# A minibinder series against a Bacteroidota RNA polymerase sigma subunit

The target, a sigma subunit or possibly one domain of it: MEKGTRRSELAKWVRLYTKDLLLWAINKTADRHLAEDLVQETFLAAAENMEAFKGDSQVRTWLLGILKNKIAEYYTRTLRKYVGRPLPMEDLSTYFVAGGHWTKEAQPNAWGASAENLTDIPAFNRILDNCIEHLPEIMNACIRLKFLDEKKGAQICQELGITATNYWQLIRRAKLQLRDCLENNWFKAK

The starting binder, 85 residues long: MRALYEVLRRELGPKFTRREARALDRTFFRGDRLFRRLIRVIESGRASEEELMRAIREFREGFRAFLDVVIVVVLSVQGRDPARQ

Computed backbone of the complex, before any changes:
């Protein structure tokens, strides 16, 4: 798919749907800044998965579904943060069941279900570790030696038999691949 | 961005160096400003396609810069964790 076509469709969707999504999110969260964050995440997720979506009459519904899942994830995480332990779900579900569709978990969702897709450090670490395992072997070694074993560049070059120039190029490329992998896997898993 | 930033600051923040915390904060708040600008461009209702695409591109680059810092900070914290050794 050509980048120009995808970019044109994304711009059209942002123009057509941002106000609706933002007003809906503001109404549900009573917090404009939070609503802006959740709409932001919605369009990022949509942009990354635009090629999988088909059908103009379903775009608003698809975007709203993503947004509803983001709102649900936020409230679950936020309440856990404030009390330090999981709240009884009866209290939370009373609050959200009356307010929306995010309790409809029978729908297949390309963005994943809202349950257990919370942003937490163990889940993030699993995604990052998987991304590191998919790096080419030499890049994987560079990343692990540099960050996890905390070795200096000169020592890494000696251990791997590479030049300093090659080392810097490998690190730069590894970081770019990790960023792409993280962006794809983190938002897709949700 | 904000959800991930808040979790990282809350759960890993005590383990950040001053430099790591500053880098994370800087890239997050820059990306946040770029998102707010994108929203204003959209809400104006008058933006050209070029203006809108530029605002989207700038926000996406800010988000990616944030992710670049997140990767480095999380890996660095992991490398310093005695439990991993």
């Amino acid at each position: 798919m050509e980048k120009g076509t995808r970019r044109s469709e994304l711009a059209k969707w942002v123009r057509l749907y941002t106000k609706d999504l933002l007003l809906w999110a503001i109404n549900k969260t009573a917090d404009r800044h939070l609503a802006e964050d959740l709409v932001q995440e919605t369009f990022l997720a949509a942009a990354e998965n635009m090629e999988a979506f088909k059908g103009d009459s379903q775009v608003r519904t698809w975007l709203l579904g993503i947004l509803k899942n983001k709102i649900a994830e936020y409230y679950t995480r936020t309440l856990r943060k404030y009390v330090g332990r999981p709240l009884p779900m009866e209290d939370l579900s009373t609050y959200f069941v009356a307010g929306g569709h995010w309790t409809k978990e029978a729908q297949p969702n390309a963005w994943g279900a809202s349950a257990e897709n919370l942003t937490d450090i163990p889940a993030f670490n699993r995604i990052l570790d998987n991304c590191i395992e998919h790096l080419p072997e030499i890049m994987n070694a560079c990343i692990r030696l540099k960050f996890l074993d905390e070795k200096k560049g000169a020592q890494i070059c000696q251990e791997l038999g590479i030049t300093a120039t090659n080392y810097w190029q490998l690190i730069r490329r590894a970081k770019l691949q990790l960023r792409d992998c993280l962006e794809n896997n983190w938002f897709k898993a949700k | 961005m904000r959800a991930l930033y808040e979790v990282l600051r809350r759960e890993l923040g005590p383990k950040f160096t001053r430099r790591e915390a500053r880098a994370l904060d800087r890239t997050f708040f820059r990306g946040d400003r770029l998102f707010r600008r994108l929203i204003r461009v959209i809400e104006s209702g008058r933006a050209s396609e070029e203006e809108l695409m530029r605002a989207i591109r700038e926000f996406r680059e800010g988000f990616r810069a944030f992710l670049d810092v997140v990767i480095v900070v999380v890996l660095s914290v992991q490398g310093r964790d005695p439990a991993r050794q």

In the starting complex, binder helix 3 lay along a hydrophobic target surface that included F124, L128, F147, L178 and L182, bordered by the charged R179 and E183. Helix 1 met the target's T119, I121 and W186, while helix 2 and the beginning of helix 3 rested against its N-terminal region.

Every structure and binding outcome here was computed by a predictive model, and none was measured. Each mutant was made from the current lead, initially the starting binder, and its mutations were kept only where stated.

## I to L at position 42

Changing I to L at position 42 left predicted binding about the same. This helix 2 isoleucine had rested against the target's V14 and T18, whereas leucine found no lasting partner. The binder shifted, and its L52 and F59 also lost contacts, suggesting that this packing contributed little.

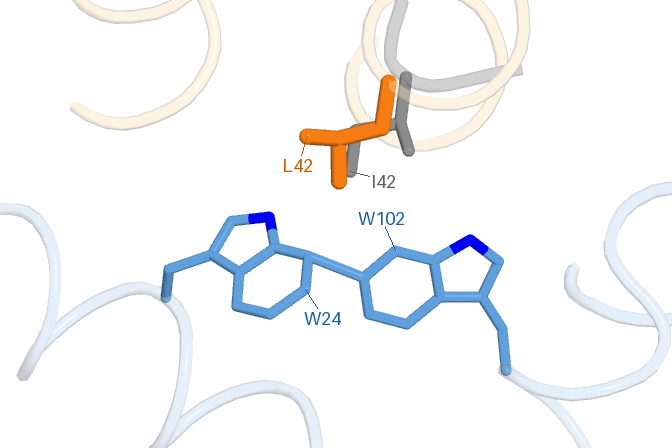
I to L at position 42, with the old side chain gray, the new one orange, and target residues W24 and W102 blue. Only one of the repeated predictions is pictured each time, with dashes for its possible hydrogen bonds; the description keeps to bonds found in a majority of the models.

## R to D at position 64 and R to H at position 80

The mutant combining D64 and H80 was predicted to bind far worse. R64 had formed a salt bridge with the target's E183, while R80 only grazed its E150. The mutant could not be placed reliably. Aspartate may have repelled E183, although neither mutation was tested alone.

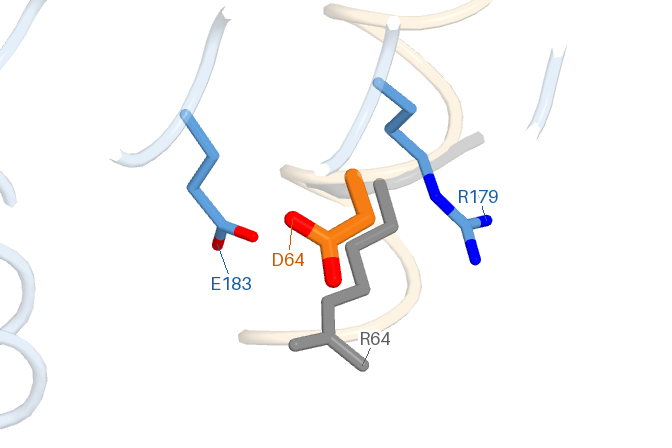
R to D at position 64, overlaid on the earlier pose with target R179 and E183.

## S to R at position 76

With S changed to R at position 76, the binder was predicted to bind far more weakly. Serine had just brushed the target's F147, and no dependable complex emerged with arginine. A long, charged side chain probably fitted poorly beside that aromatic ring.

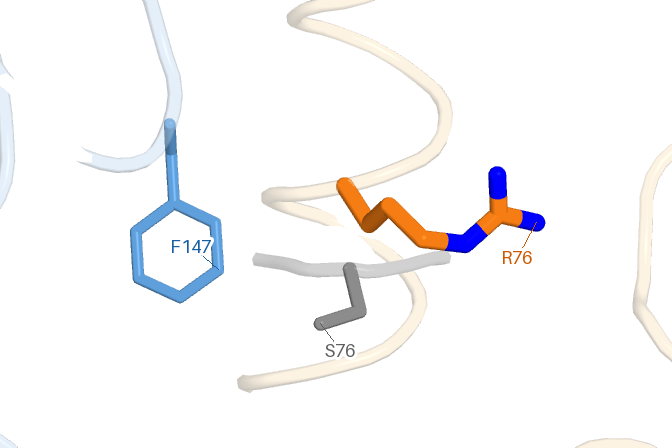
S to R at position 76, beside target F147.

## M to W at position 1 and D to G at position 32

Together, W1 and G32 were far inferior by the score. M1 had scarcely reached the target's Q40, and D32 had no regular partner, so the contacts do not explain why the binder's placement became uncertain. Glycine might have destabilized helix 2.

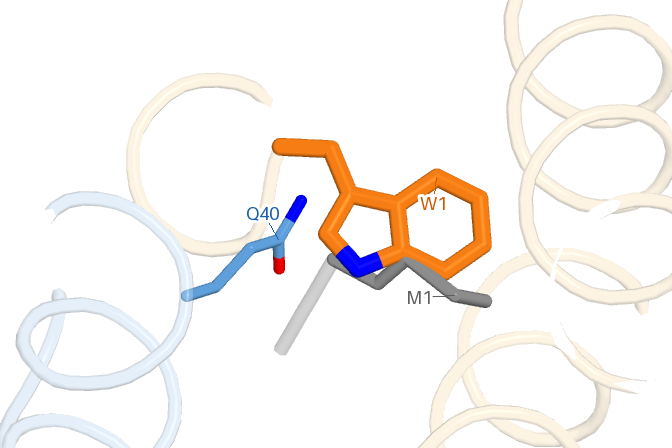
M to W at position 1, near target Q40.

## Q to I at position 85

Replacing Q with I at position 85 made little difference to predicted binding. The terminal glutamine had no persistent contact, whereas isoleucine met the target's R60. The binder moved, gaining a backbone hydrogen bond between its Q78 and the target's K28 but losing helix 2 packing. These changes may have cancelled out.

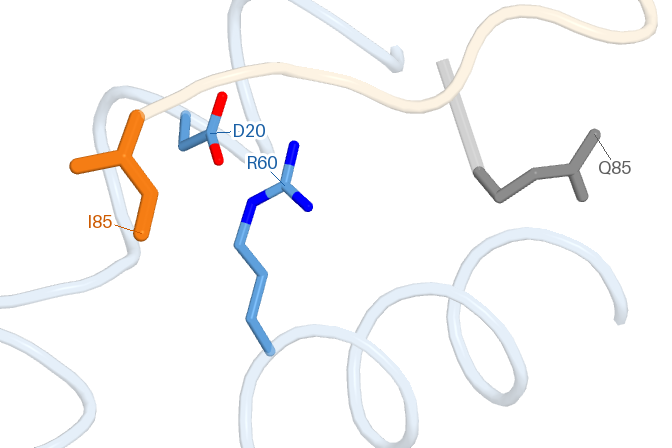
Q to I at position 85, with target D20 and R60.

## G to W at position 79

The G to W mutant at position 79 was predicted to bind worse. Glycine had sat at the edge of the target's F147, L148 and E150, and the mutant had no trustworthy pose. There was perhaps too little room for an indole ring.

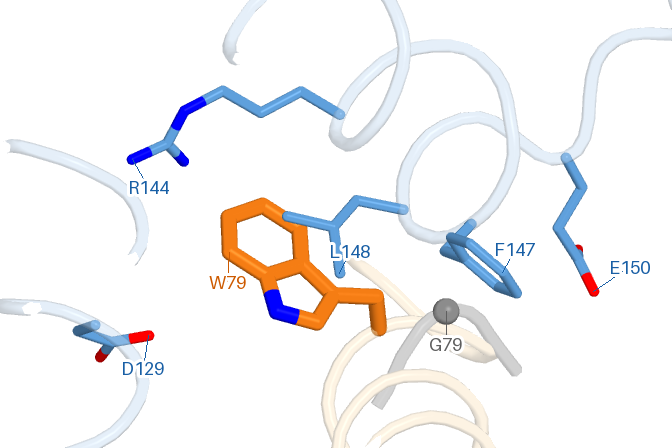
G to W at position 79, overlaid on the earlier pose near target F147, L148 and E150.

## R to H at position 64

With R changed to H at position 64, the binder was predicted to bind more tightly and became the current lead. Arginine had paired with the target's E183 but also lay against the positively charged R179. Histidine kept the packing against R179 and hydrogen-bonded to E183. Being mostly neutral, it plausibly avoided repelling either neighbour, which neither arginine nor aspartate could do.

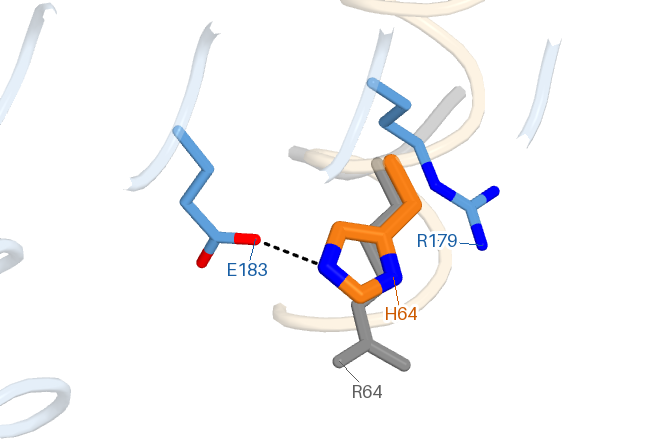
R to H at position 64, with target R179 and E183.

## I to M at position 71

Exchanging I for M at position 71 gave a mutant far inferior by the score. Isoleucine had nestled among the target's L178, R179 and L182, while methionine yielded no reliable complex. Since both are hydrophobic, the branched shape of isoleucine probably mattered.

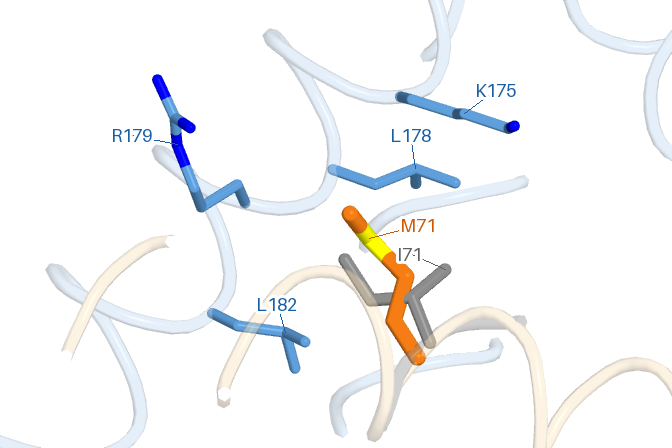
I to M at position 71, overlaid on the earlier pose with target L178, R179 and L182.

## V to L at position 74

The V to L mutant at position 74 was predicted to bind much more weakly. Valine had fitted against the target's F124 and L128, and with leucine the pose was uncertain. Even one extra carbon may have overfilled this space.

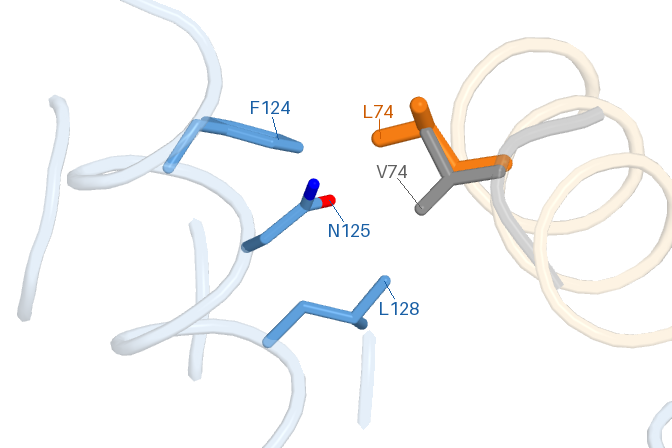
V to L at position 74, with target F124, N125 and L128.

## E to Y at position 49

Changing E to Y at position 49 left the mutant level with the current lead by the score. Glutamate's hydrogen bond to the target's S8 gave way to tyrosine packing against its R7. Binder R84 gained a salt bridge to target D129, while binder L52 and M53 lost contacts, apparently an even trade.

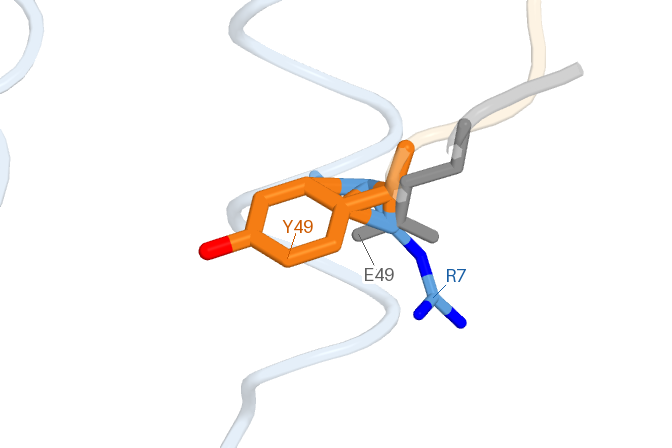
E to Y at position 49, beside target R7.

## F to R at position 63 and V to G at position 74

The mutant carrying R63 and G74 was predicted to bind worse. F63 had lain against the target's L44, E183 and F187, whereas arginine offered only a salt bridge to E183. Glycine hardly reached valine's former partners, F124 and L128. The binder shifted and its L8 and L75 gained packing, but this seemingly could not offset the losses. Neither mutation can be blamed alone.

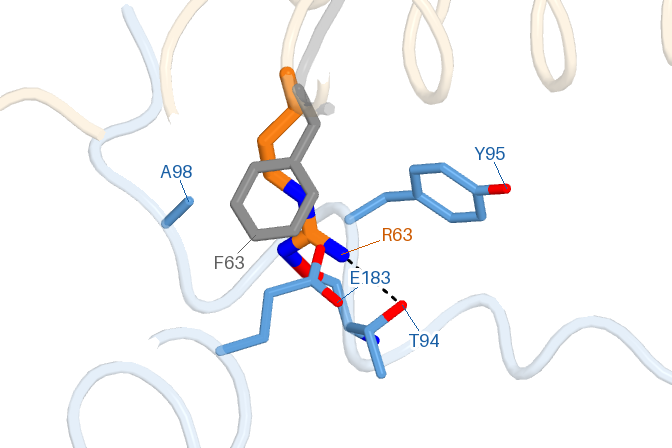
F to R at position 63, with target T94, Y95, A98 and E183.

## V to W at position 72

With V changed to W at position 72, the binder was predicted to bind far worse. Valine had leaned on the target's F147, and the mutant found no convincing placement. Tryptophan was probably too bulky to let helix 3 lie close.

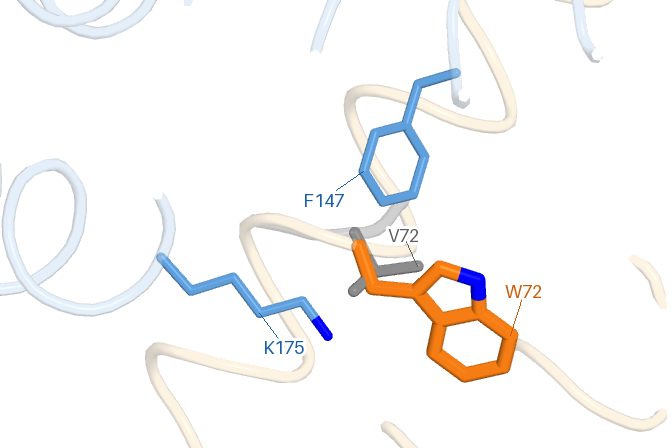
V to W at position 72, with target F147 and K175.

## E to F at position 11 and V to D at position 70

The combination of F11 and D70 was far inferior by the score. E11 had contacted the target's I121, and V70 its F124, but the mutant's contacts could not be assigned with confidence. Burying a carboxylate against phenylalanine is a likely cost, though F11 may have contributed.

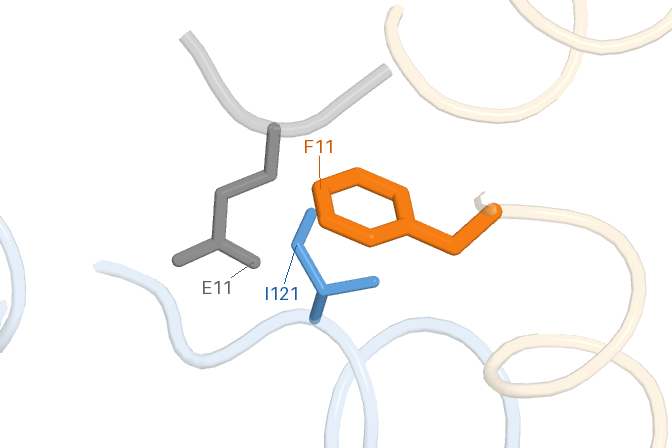
E to F at position 11, overlaid on the earlier pose with target I121.

## I to G at position 71

The I to G mutant at position 71 was predicted to bind far more weakly. It lacked the side chain that had met the target's L178, R179 and L182, and no credible pose remained. Glycine may also have loosened the helix. Taken with the methionine result, this suggests a need for a closely matched shape.

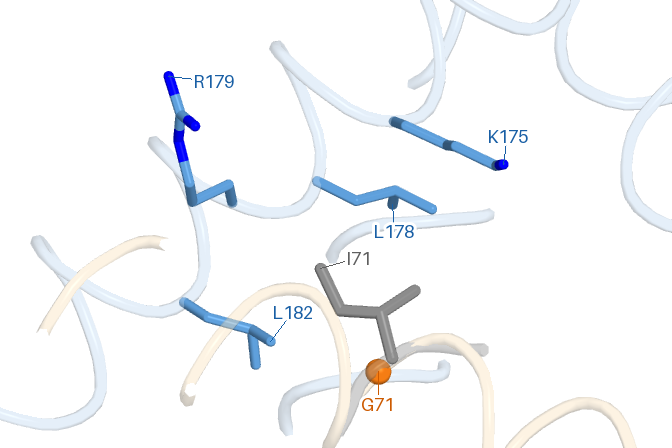
I to G at position 71, overlaid on the earlier pose with target L178, R179 and L182.

## V to M at position 7

Changing V to M at position 7 gave a mutant predicted to bind better, and it became the current lead, retaining H64. In the previous lead, this helix 1 valine had touched only the target's I121. Methionine also reached T119, D120 and F124, and binder L4 gained contact with target F187. The longer, flexible side chain probably covered this surface more fully, outweighing a new approach of like charges between binder R60 and target K188.

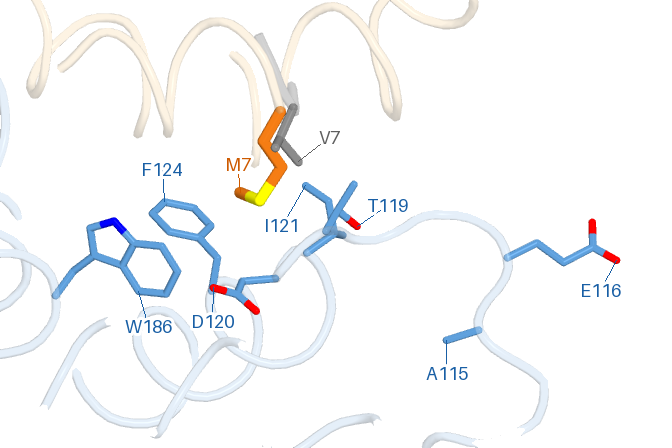
V to M at position 7, with target T119, D120, I121 and F124.

## E to L at position 11 and F to N at position 35

The mutant with L11 and N35 was inferior by the score. Leucine still met the target's I121 but lost the hydrogen bond that E11 made to target N117 in the current lead. Asparagine gave up phenylalanine's packing against target E36 and Q40. The binder also moved, losing contacts at its R2 and A3. Either mutation could have been responsible.

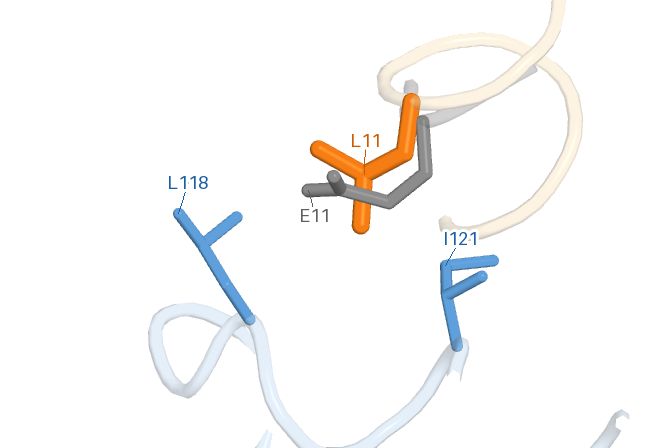
E to L at position 11, with target L118 and I121.

## I to M at position 39 and P to R at position 82

The mutant combining M39 and R82 was predicted to bind more tightly, and both mutations were kept. I39 had only skimmed the target's T18, whereas methionine settled against its V83. P82 had lacked a stable partner, while arginine lay along target L148 and formed a salt bridge with D149.

The pose changed too, bringing binder L38 and I42 onto target L79. The gain may reflect this hydrophobic seat for helix 2, the new charge pair, or the removal of proline from helix 3, and these effects cannot be separated.

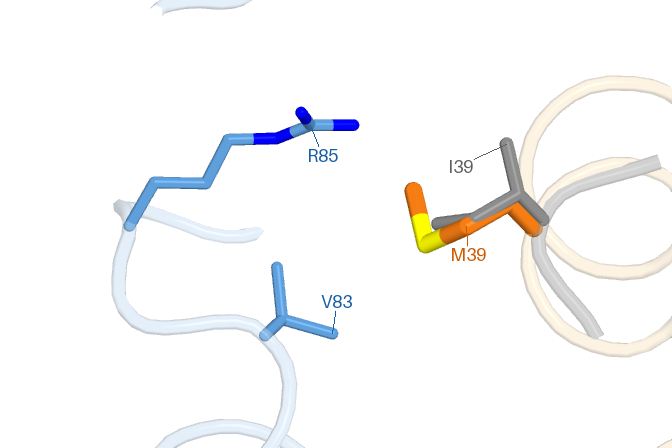
I to M at position 39, with target V83 and R85.

## The final design and what the target wants

The best design overall: MRALYEMLRRELGPKFTRREARALDRTFFRGDRLFRRLMRVIESGRASEEELMRAIREFREGFHAFLDVVIVVVLSVQGRDRARQ

It carried M7, M39, H64 and R82, and was predicted to bind far better than the start, with a confidently modelled interface.

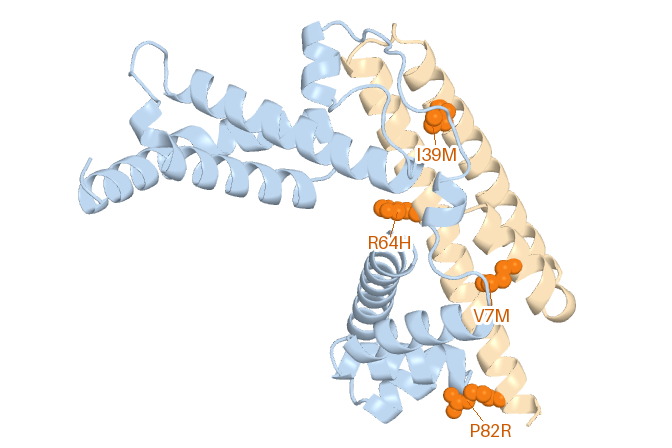
The whole final complex, with the target pale blue, the binder pale orange, and side chains that differ from the start as orange spheres.

The predictions favor a closely fitted hydrophobic face on binder helix 3. V70 and V74 met the target's F124, V72 and L75 its F147, and I71 its L178 and L182. Compact, branched side chains appear best at positions 71, 72 and 74. Beside this core, the predictions favor a largely neutral hydrogen-bonding residue at position 64, while binder D68 paired with target R179 and the aromatic F63 lay against target F187.

Around the edges, they favor a long, flexible hydrophobic residue at position 7, and methionine at 39 together with arginine at 82. They argue against added bulk at 72, 74, 76 and 79, and against reshaping or removing the side chain at 71. Less certainly, because these mutations came in pairs, they also disfavor aspartate at 64 or 70 and glycine at 74.